A tyrosine on a helix marked this binding site, with an isoleucine right beside it. The target was the calcium binding protein SSO6904 domain-containing protein from Sulfodiicoccus acidiphilus, and the binder was a nanobody.

Target sequence: MMEDPDFKELRKFKGKVDVKGVESILQEVVSEIEMGSSVTNALIYVYSLHYSEVRSYRELFNVITKLMEKFAGKLGADNVANLIRDSLK

Starting nanobody: QVQLVESGGGLVQPGGSLRLSCAASRSIEGFKFAGWYRQAPGKERESVASHFLGGSPRYADSVKGRFTISRDNAKNTVYLQMNSLKPEDTAVYYCTTYDSELGILSWGQGTQVTVSS

In silico complex, binder last:
Amino acid sequence: MMEDPDFKELRKFKGKVDVKGVESILQEVVSEIEMGSSVTNALIYVYSLHYSEVRSYRELFNVITKLMEKFAGKLGADNVANLIRDSLK
Amino acid sequence: QVQLVESGGGLVQPGGSLRLSCAASRSIEGFKFAGWYRQAPGKERESVASHFLGGSPRYADSVKGRFTISRDNAKNTVYLQMNSLKPEDTAVYYCTTYDSELGILSWGQGTQVTVSS
Repeated sequence: MMEDPDFKELRKFKGKVDVKGVESILQEVVSEIEMGSSVTNALIYVYSLHYSEVRSYRELFNVITKLMEKFAGKLGADNVANLIRDSLK
Repeated sequence: QVQLVESGGGLVQPGGSLRLSCAASRSIEGFKFAGWYRQAPGKERESVASHFLGGSPRYADSVKGRFTISRDNAKNTVYLQMNSLKPEDTAVYYCTTYDSELGILSWGQGTQVTVSS
């Protein structure tokens, strides 16, 4: 994951986003996956509830979507979420 | 880009019914997701109904058995049938759809529903 171009793309958002707000959304996505949703459906459902954040940071959430879809199966959704949060701090 | 326009809101007595419509600017046949959300004054937006293609609809416990989400592909419209309305259903109702081609969600501007004696 660390060498993935989409993961490296996260660096352009460092210092430009509400990291606590993004982390909260990611925790909701992880919870939906743990309850049995597919990664894609969890992302769609949770993003649908967070209109203001997703619209305000559209490019960021597009990158987050790609990373979750590529790596959540391999690394676990919680681990992917933690790596994203740490990259944005 | 997908434009969504909600309509069908209004003032209704408790126990009444309304049918909300969400007209899309593109065909909805391939839309993976459709949802209805509401926001009452001073409250956070909450999910009311959602439907992923190929699955069963999901409803908030507070509306289960009273509300039904549906689609009409010929009219490019998503519906919310609301029966047995209560004052606590008073809110602005928004629709959302996921356009797989764009890879993002779209939200409408909302329609007001007021349930009052």

Every structure and change in binding here was predicted by computation, and none was confirmed by measurement. Numbering runs sequentially along each chain, without an antibody scheme. Mutated residues are always the binder's, and the partners they touch are the target's.

At the outset, the binder's Phe33 in CDR1 and Phe52 in CDR2 lay against the target's Ile44 and Tyr45, while CDR3 reached Tyr47 and Ser48. Each round mutated the baseline, the best design so far.

## Round 1

We begin in CDR3, with arginine in place of Gly103, aspartate in place of Ile104 and phenylalanine in place of Leu105. Gly103 had no steady partner, Ile104 grazed the target's Arg58, and Leu105 touched Tyr47 and Ser48.

Relative to the baseline, these mutations made the predicted interaction stronger, and all were kept. Arg103 formed a salt bridge with Glu69. Asp104 formed another with the target's Arg58 and hydrogen-bonded to Tyr51, while Phe105 extended its reach to Ile44 and Tyr51. Complementary charges and a broader nonpolar surface may both have helped.

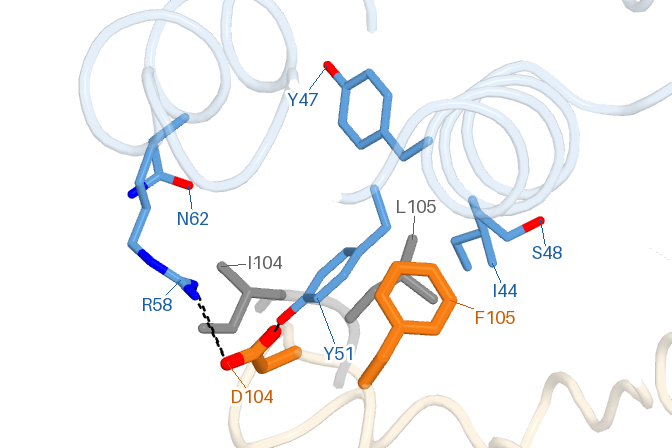
Phe105 and Asp104 near the target's Ile44, Tyr47, Tyr51 and Arg58, with old side chains gray, new ones orange and target residues blue. The close-ups each come from a single predicted structure, whose polar contacts are dashed; only those that persist from model to model count as bonds in the text.

## Round 2

Next came arginine in place of Ser50, valine in place of Phe52 and methionine in place of Phe105. Ser50 had brushed Tyr45; Phe52 had covered Asn41, Ile44 and Tyr45; Phe105 had spanned Ile44, Tyr47, Ser48 and Tyr51.

Where these mutations were made, predicted affinity slipped, so the baseline stayed. Arg50 gained hydrogen bonds and Val52 kept the old partners, but Met105 lost Ile44 and Tyr47, and the bridge to Glu69 disappeared. The new bonds apparently could not compensate.

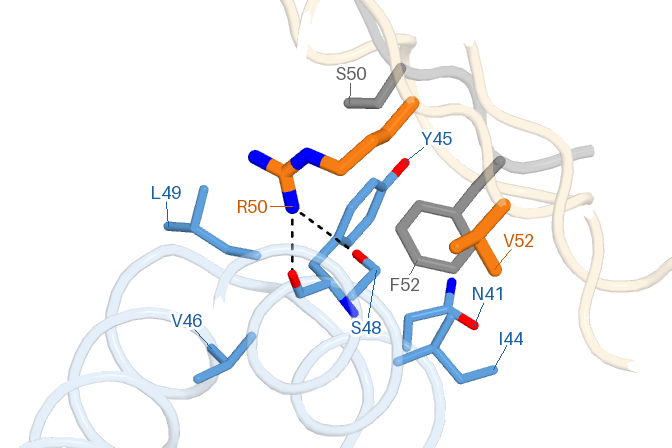
Val52 and Arg50 near the target's Asn41, Ile44, Tyr45 and Ser48.

## Round 3

This round put arginine in place of Phe52, phenylalanine in place of Tyr98 and methionine in place of Phe105. All the old rings had touched Ile44.

Here's what that did: it lowered predicted affinity sharply. No reliable pose emerged, so any explanation is tentative, but a charge beside Ile44 may have been costly.

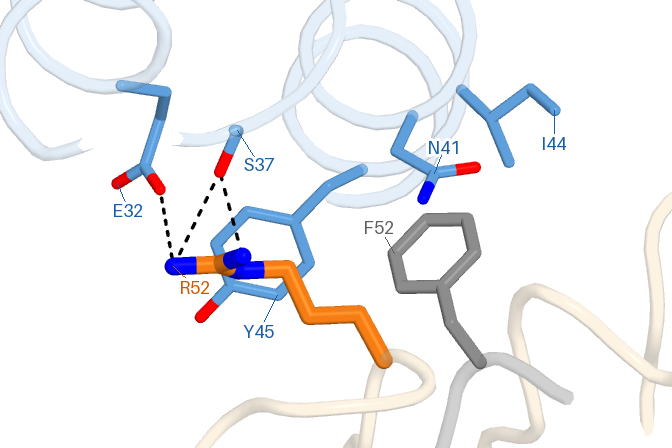
Arg52 near the target's Asn41, Ile44 and Tyr45.

## Round 4

Leucine went in place of both Phe33 and Phe105, and isoleucine in place of the binder's Arg58. The rings had shared Ile44 and Ser48, while the arginine had paired with Glu32 and leaned on Tyr45.

Grafting these onto the baseline greatly loosened its modelled grip, leaving the pose uncertain. Isoleucine cannot form a salt bridge, and the leucines offered less surface.

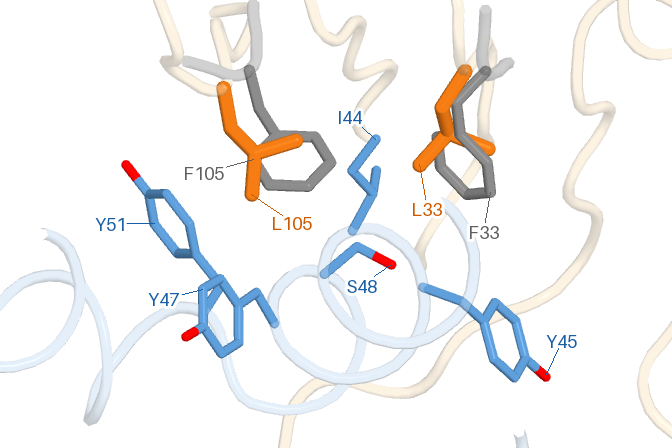
Leu105 and Leu33 near the target's Ile44, Tyr47 and Ser48.

## Round 5

Now came isoleucine in place of Lys32, proline in place of Tyr98 and histidine in place of Phe105. Lys32 had hydrogen-bonded to Asn41 and touched Thr40 and Ile44; both rings had also met Ile44.

When these were introduced, predicted binding was severely weakened, with no convincing pose. Isoleucine's side chain cannot hydrogen-bond, and proline may have distorted CDR3.

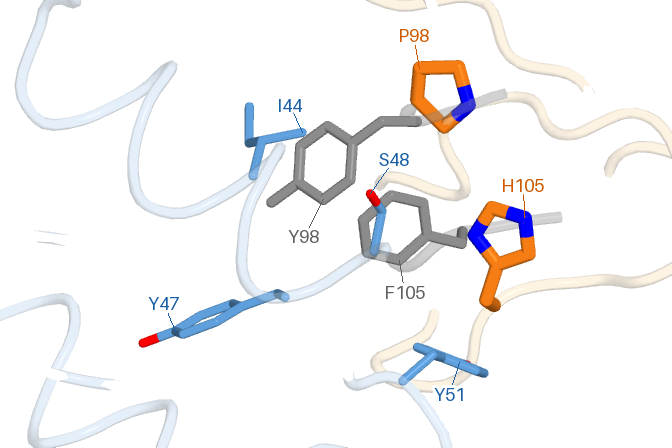
His105 and Pro98, laid onto the earlier pose, near the target's Ile44, Tyr47 and Tyr51.

## Round 6

Tyrosine went in place of Phe52, isoleucine in place of the binder's Arg58 and tryptophan in place of Phe105. The old rings had flanked Ile44, and the arginine had bridged to Glu32.

Relative to the baseline, the computed interaction was far weaker, and no pose was dependable. Keeping aromatic rings was not enough, perhaps because they grew as the salt bridge was removed.

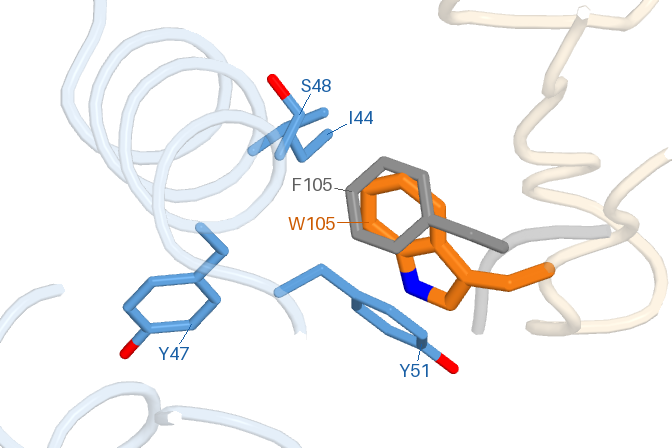
Trp105, laid onto the earlier pose, near the target's Ile44, Tyr47 and Tyr51.

## Round 7

Here we had asparagine in place of Lys32, alanine in place of Ser56 and tryptophan in place of Tyr98. Lys32 had bonded to Asn41, Ser56 had no steady partner, and Tyr98 had touched Ile44.

With these mutations, predicted affinity climbed, giving a new baseline. Asn32 preserved the hydrogen bond, Ala56 stayed out of contact, and Trp98 reached Tyr47 as well as Ile44. The wider ring is a plausible contributor, though it was not tested alone.

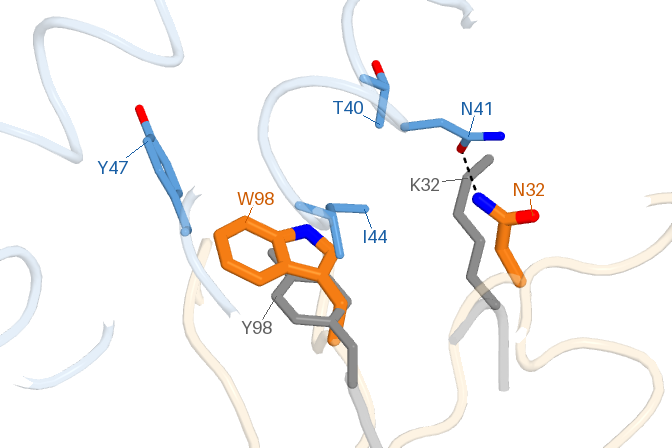
Asn32 and Trp98 near the target's Asn41, Ile44 and Tyr47.

## Round 8

Leucine went in place of Asn32, tyrosine in place of Ser50 and lysine in place of Asp104. Their predecessors had, respectively, bonded to Asn41, skimmed Tyr45 and paired with the target's Arg58.

The effect was a steep drop in predicted affinity, without a trustworthy pose. Lysine presumably brought positive charge toward an arginine, while leucine gave up a hydrogen bond.

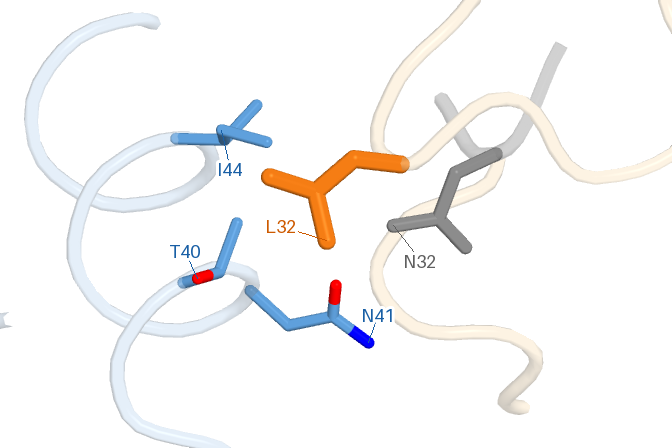
Leu32, laid onto the earlier pose, near the target's Thr40, Asn41 and Ile44.

## Round 9

Valine went in place of both Phe52 and Phe105, and glycine in place of Leu102. The rings had covered the helix from Asn41 to Tyr51, whereas Leu102 had only grazed Asn62.

Grafting these on loosened the predicted grip drastically, and the pose was unresolved. Shrinking both rings probably left too little nonpolar surface.

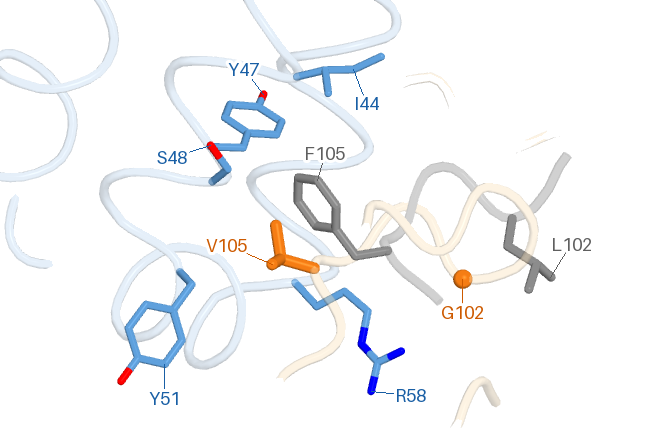
Val105 and Gly102 with the target's Ile44, Tyr47, Tyr51 and Arg58.

## Round 10

Next were valine in place of Ala34, glutamate in place of Gly55 and arginine in place of Leu102. Only the leucine had a partner, a faint contact with Asn62.

When these were introduced, predicted binding improved, and this became the baseline. Glu55 hydrogen-bonded to Asn41, Arg102 made a backbone hydrogen bond with the target's Arg58, and Val34 had no steady contact. Adding polar bonds around an intact aromatic core may explain the gain.

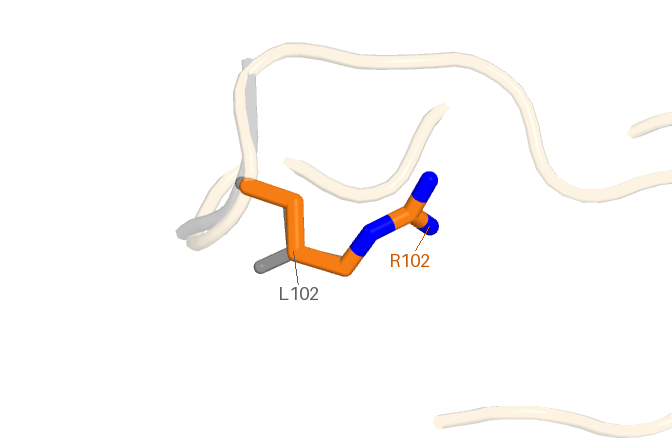
Arginine in place of Leu102, with no target residue close enough to be drawn.

## Round 11

Arginine went in place of Ser50, tyrosine in place of the binder's Arg58 and glycine in place of Asp104. The serine had touched Tyr45, the arginine had paired with Glu32, and the aspartate now bridged the target's Arg55 and Arg58.

Relative to the baseline, the predicted interaction was much weaker, with no credible pose. Removing salt bridges on both sides of the site was a likely cause.

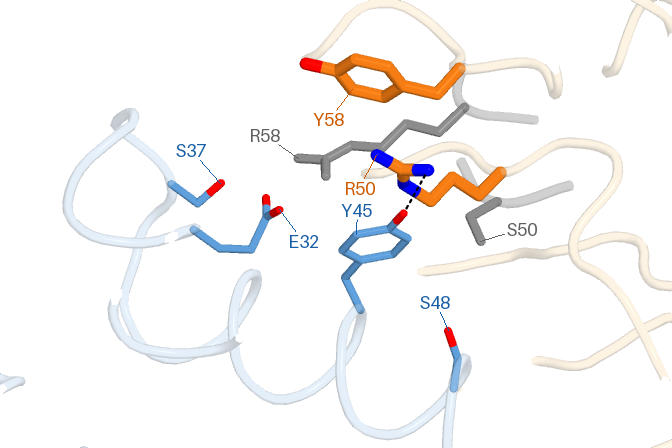
Arg50 and Tyr58 near the target's Glu32, Tyr45 and Ser48.

## Round 12

This time glutamate went in place of Phe33, asparagine in place of Phe52 and tyrosine in place of Phe105. Each phenylalanine had rested on Ile44.

Where these mutations were made, computed affinity plunged and no clear pose remained. Polar groups probably made poor neighbors for an isoleucine, which offers them no side-chain hydrogen bonds.

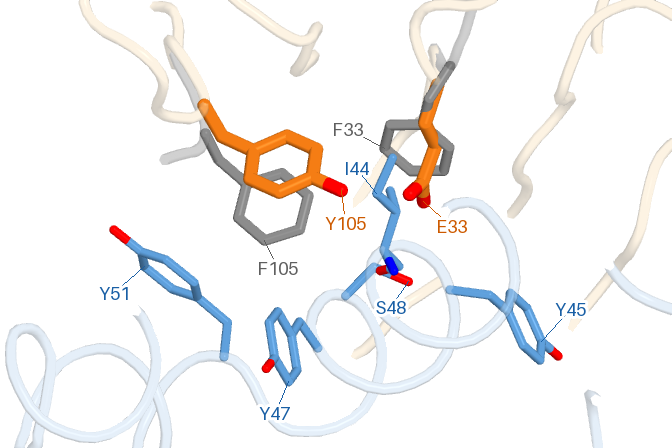
Tyr105 and Glu33, laid onto the earlier pose, near the target's Ile44, Tyr45 and Tyr47.

## Round 13

Then came lysine in place of Phe52, leucine in place of Glu55 and isoleucine in place of Trp98. The rings had shared Ile44, and Glu55 had bonded to Asn41.

Here's what they did: they cut predicted affinity heavily, leaving the pose in doubt. The chemistry looked mismatched, with charge facing a nonpolar patch and leucine facing an amide.

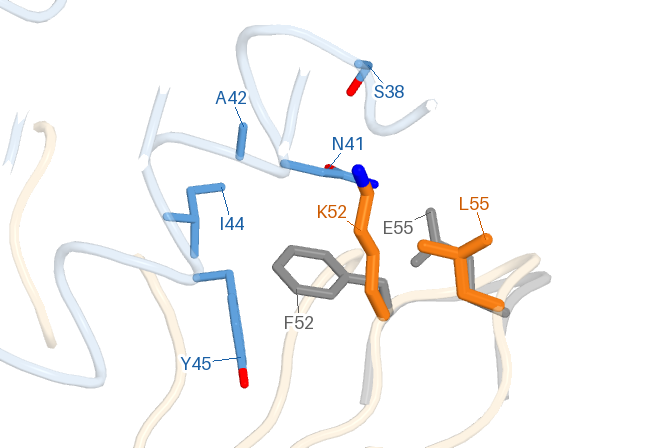
Lys52 and Leu55, laid onto the earlier pose, near the target's Asn41, Ile44 and Tyr45.

## Round 14

Asparagine went in place of Ser50, which had touched Tyr45, and tryptophan in place of both Phe52 and Phe105, which had flanked Ile44.

Grafting these onto the baseline greatly loosened its predicted grip, and no pose was secure. The larger side chains may have crowded the helix.

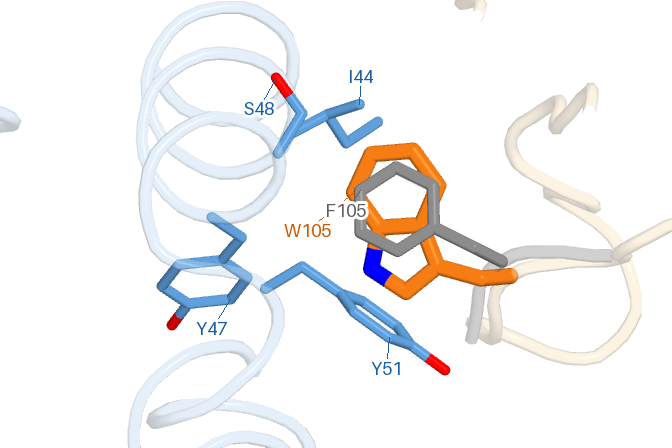
Trp105 near the target's Ile44, Tyr47, Ser48 and Tyr51.

## Round 15

Tyrosine went in place of both Asn32 and Trp98, and glycine in place of Arg103. Asn32 had bonded to Asn41, and Trp98 had touched Ile44 and Tyr47. Arg103 by now lay along Thr65 and the like-charged Lys66, with a backbone bond to the target's Arg58.

When these were introduced, predicted binding was greatly weakened. Tyr32 still bonded to Asn41, but Tyr98 missed Tyr47 and Gly103 had no steady partner. Lost CDR3 contact seemingly outweighed any relief from repulsion.

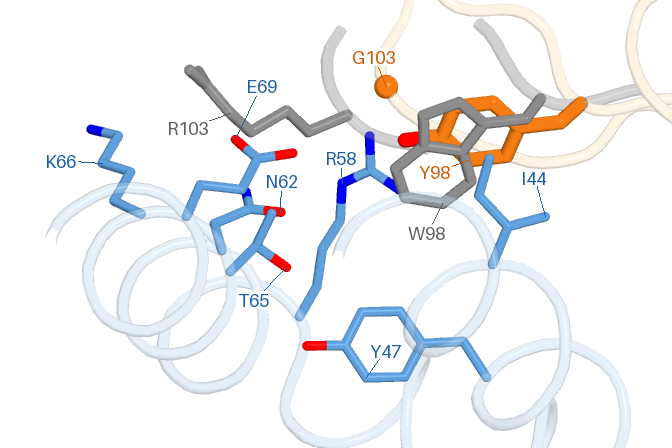
Gly103 and Tyr98 with the target's Ile44, Tyr47, Thr65 and Lys66.

## Round 16

Asparagine went in place of Ser50, valine in place of Trp98 and tyrosine in place of Arg102. The old residues had met Tyr45, the Ile44–Tyr47 pair and the target's Arg58, respectively.

Relative to the baseline, the modelled interaction was far weaker. Asn50 kept Tyr45, but Val98 reached only Ile44 and Tyr102 made no lasting contact. Again, reduced CDR3 coverage may have mattered.

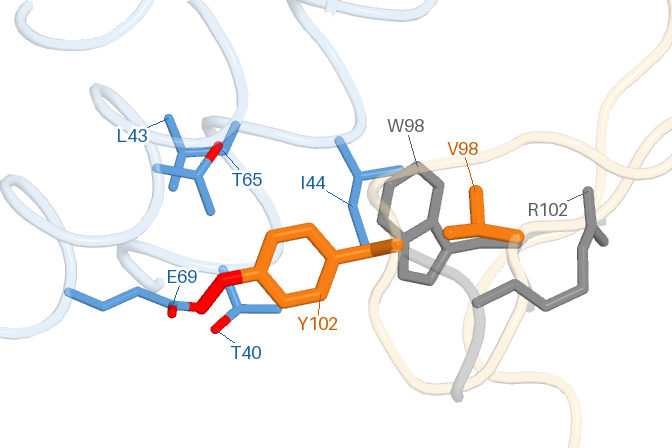
Tyr102 and Val98 with the target's Ile44, Thr65 and Glu69, the old binder laid onto the new pose.

## Round 17

Tryptophan went in place of Phe52, phenylalanine in place of the binder's Arg58 and tyrosine in place of Asp104. Phe52 had covered Ile44 and Tyr45, and the charged residues had held salt bridges.

With these mutations, predicted affinity fell steeply, and the pose was unreliable. Extra rings apparently could not substitute for paired charges.

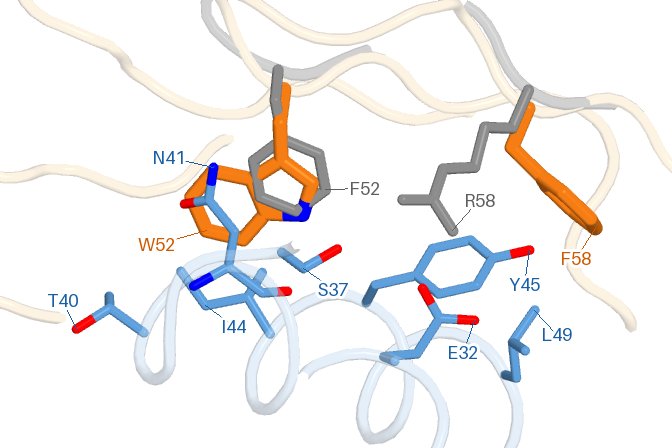
Trp52 and Phe58, laid onto the earlier pose, near the target's Glu32, Ile44 and Tyr45.

## Round 18

Histidine went in place of Asn32, tyrosine in place of Phe33 and tryptophan in place of Phe105. The asparagine had bonded to Asn41, and both rings had touched Ile44.

The result was much lower predicted affinity. His32 and Tyr33 kept their partners, and Arg103 regained Glu69, but Trp105 traded Ile44 and Ser48 for Val54. That shift may have hurt, though the contacts hardly explain so large a loss.

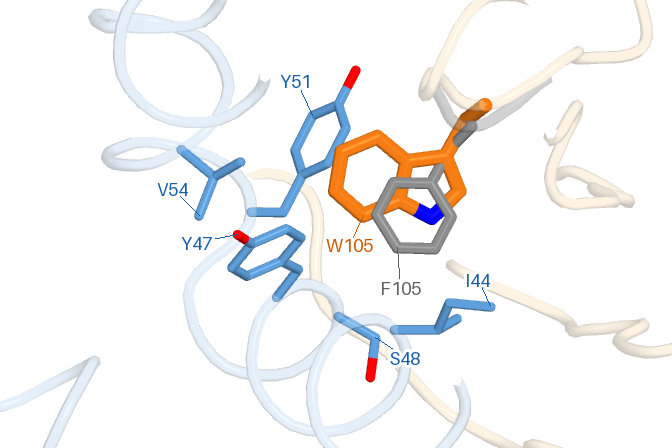
Trp105 near the target's Tyr47, Tyr51 and Val54.

## Round 19

Tyrosine went in place of both Phe52 and Phe105, and leucine in place of Asp104. The rings had bracketed Ile44, and Asp104 had bridged the target's Arg55 and Arg58.

Grafting these on severely loosened the predicted grip, with no firm pose. The missing negative charge and the added hydroxyls were both suspects.

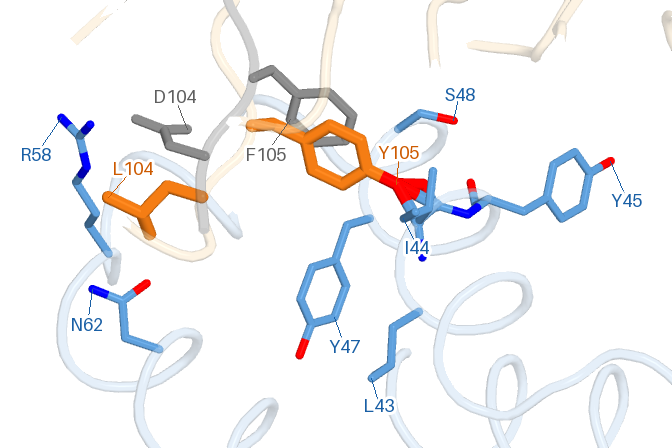
Tyr105 and Leu104, laid onto the earlier pose, near the target's Ile44, Tyr47 and Arg58.

## What the target wants

The best design came from round 10 and carried the mutations of rounds 1, 7 and 10. It was predicted to bind far better than the start, with moderate confidence in its interface.

Final nanobody: QVQLVESGGGLVQPGGSLRLSCAASRSIEGFNFVGWYRQAPGKERESVASHFLGEAPRYADSVKGRFTISRDNAKNTVYLQMNSLKPEDTAVYYCTTWDSERRDFSWGQGTQVTVSS

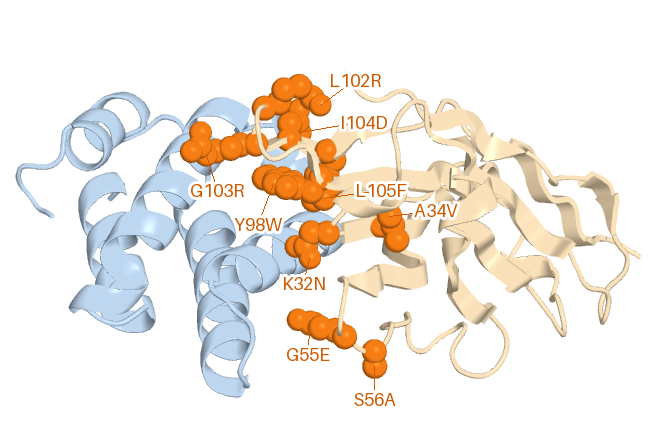
The final complex, with the target pale blue, the binder pale orange and side chains that differ from the start as orange spheres.

Because mutations came in groups, no single preference was isolated. Still, the predictions favored an aromatic core over the target's Ile44, Tyr45, Tyr47 and Tyr51, built from the binder's Phe33, Phe52, Trp98 and Phe105, with a small serine at 50. The unchanged framework residues Tyr37 and Trp107 added hydrogen bonds to the target's Ser48 and Tyr51.

Around that core, they favored matched polar groups: the binder's Arg58 facing the target's Glu32, Asp104 facing the target's Arg55 and Arg58, and Asn32 and Glu55 bonding to the target's Asn41. The binder's Arg102 and Arg103 extended CDR3's contact.

They disfavored designs that removed those salt bridges, put charge into the core, or shrank its rings. Even swapping a core phenylalanine for tyrosine or tryptophan appeared only in designs predicted to bind far worse.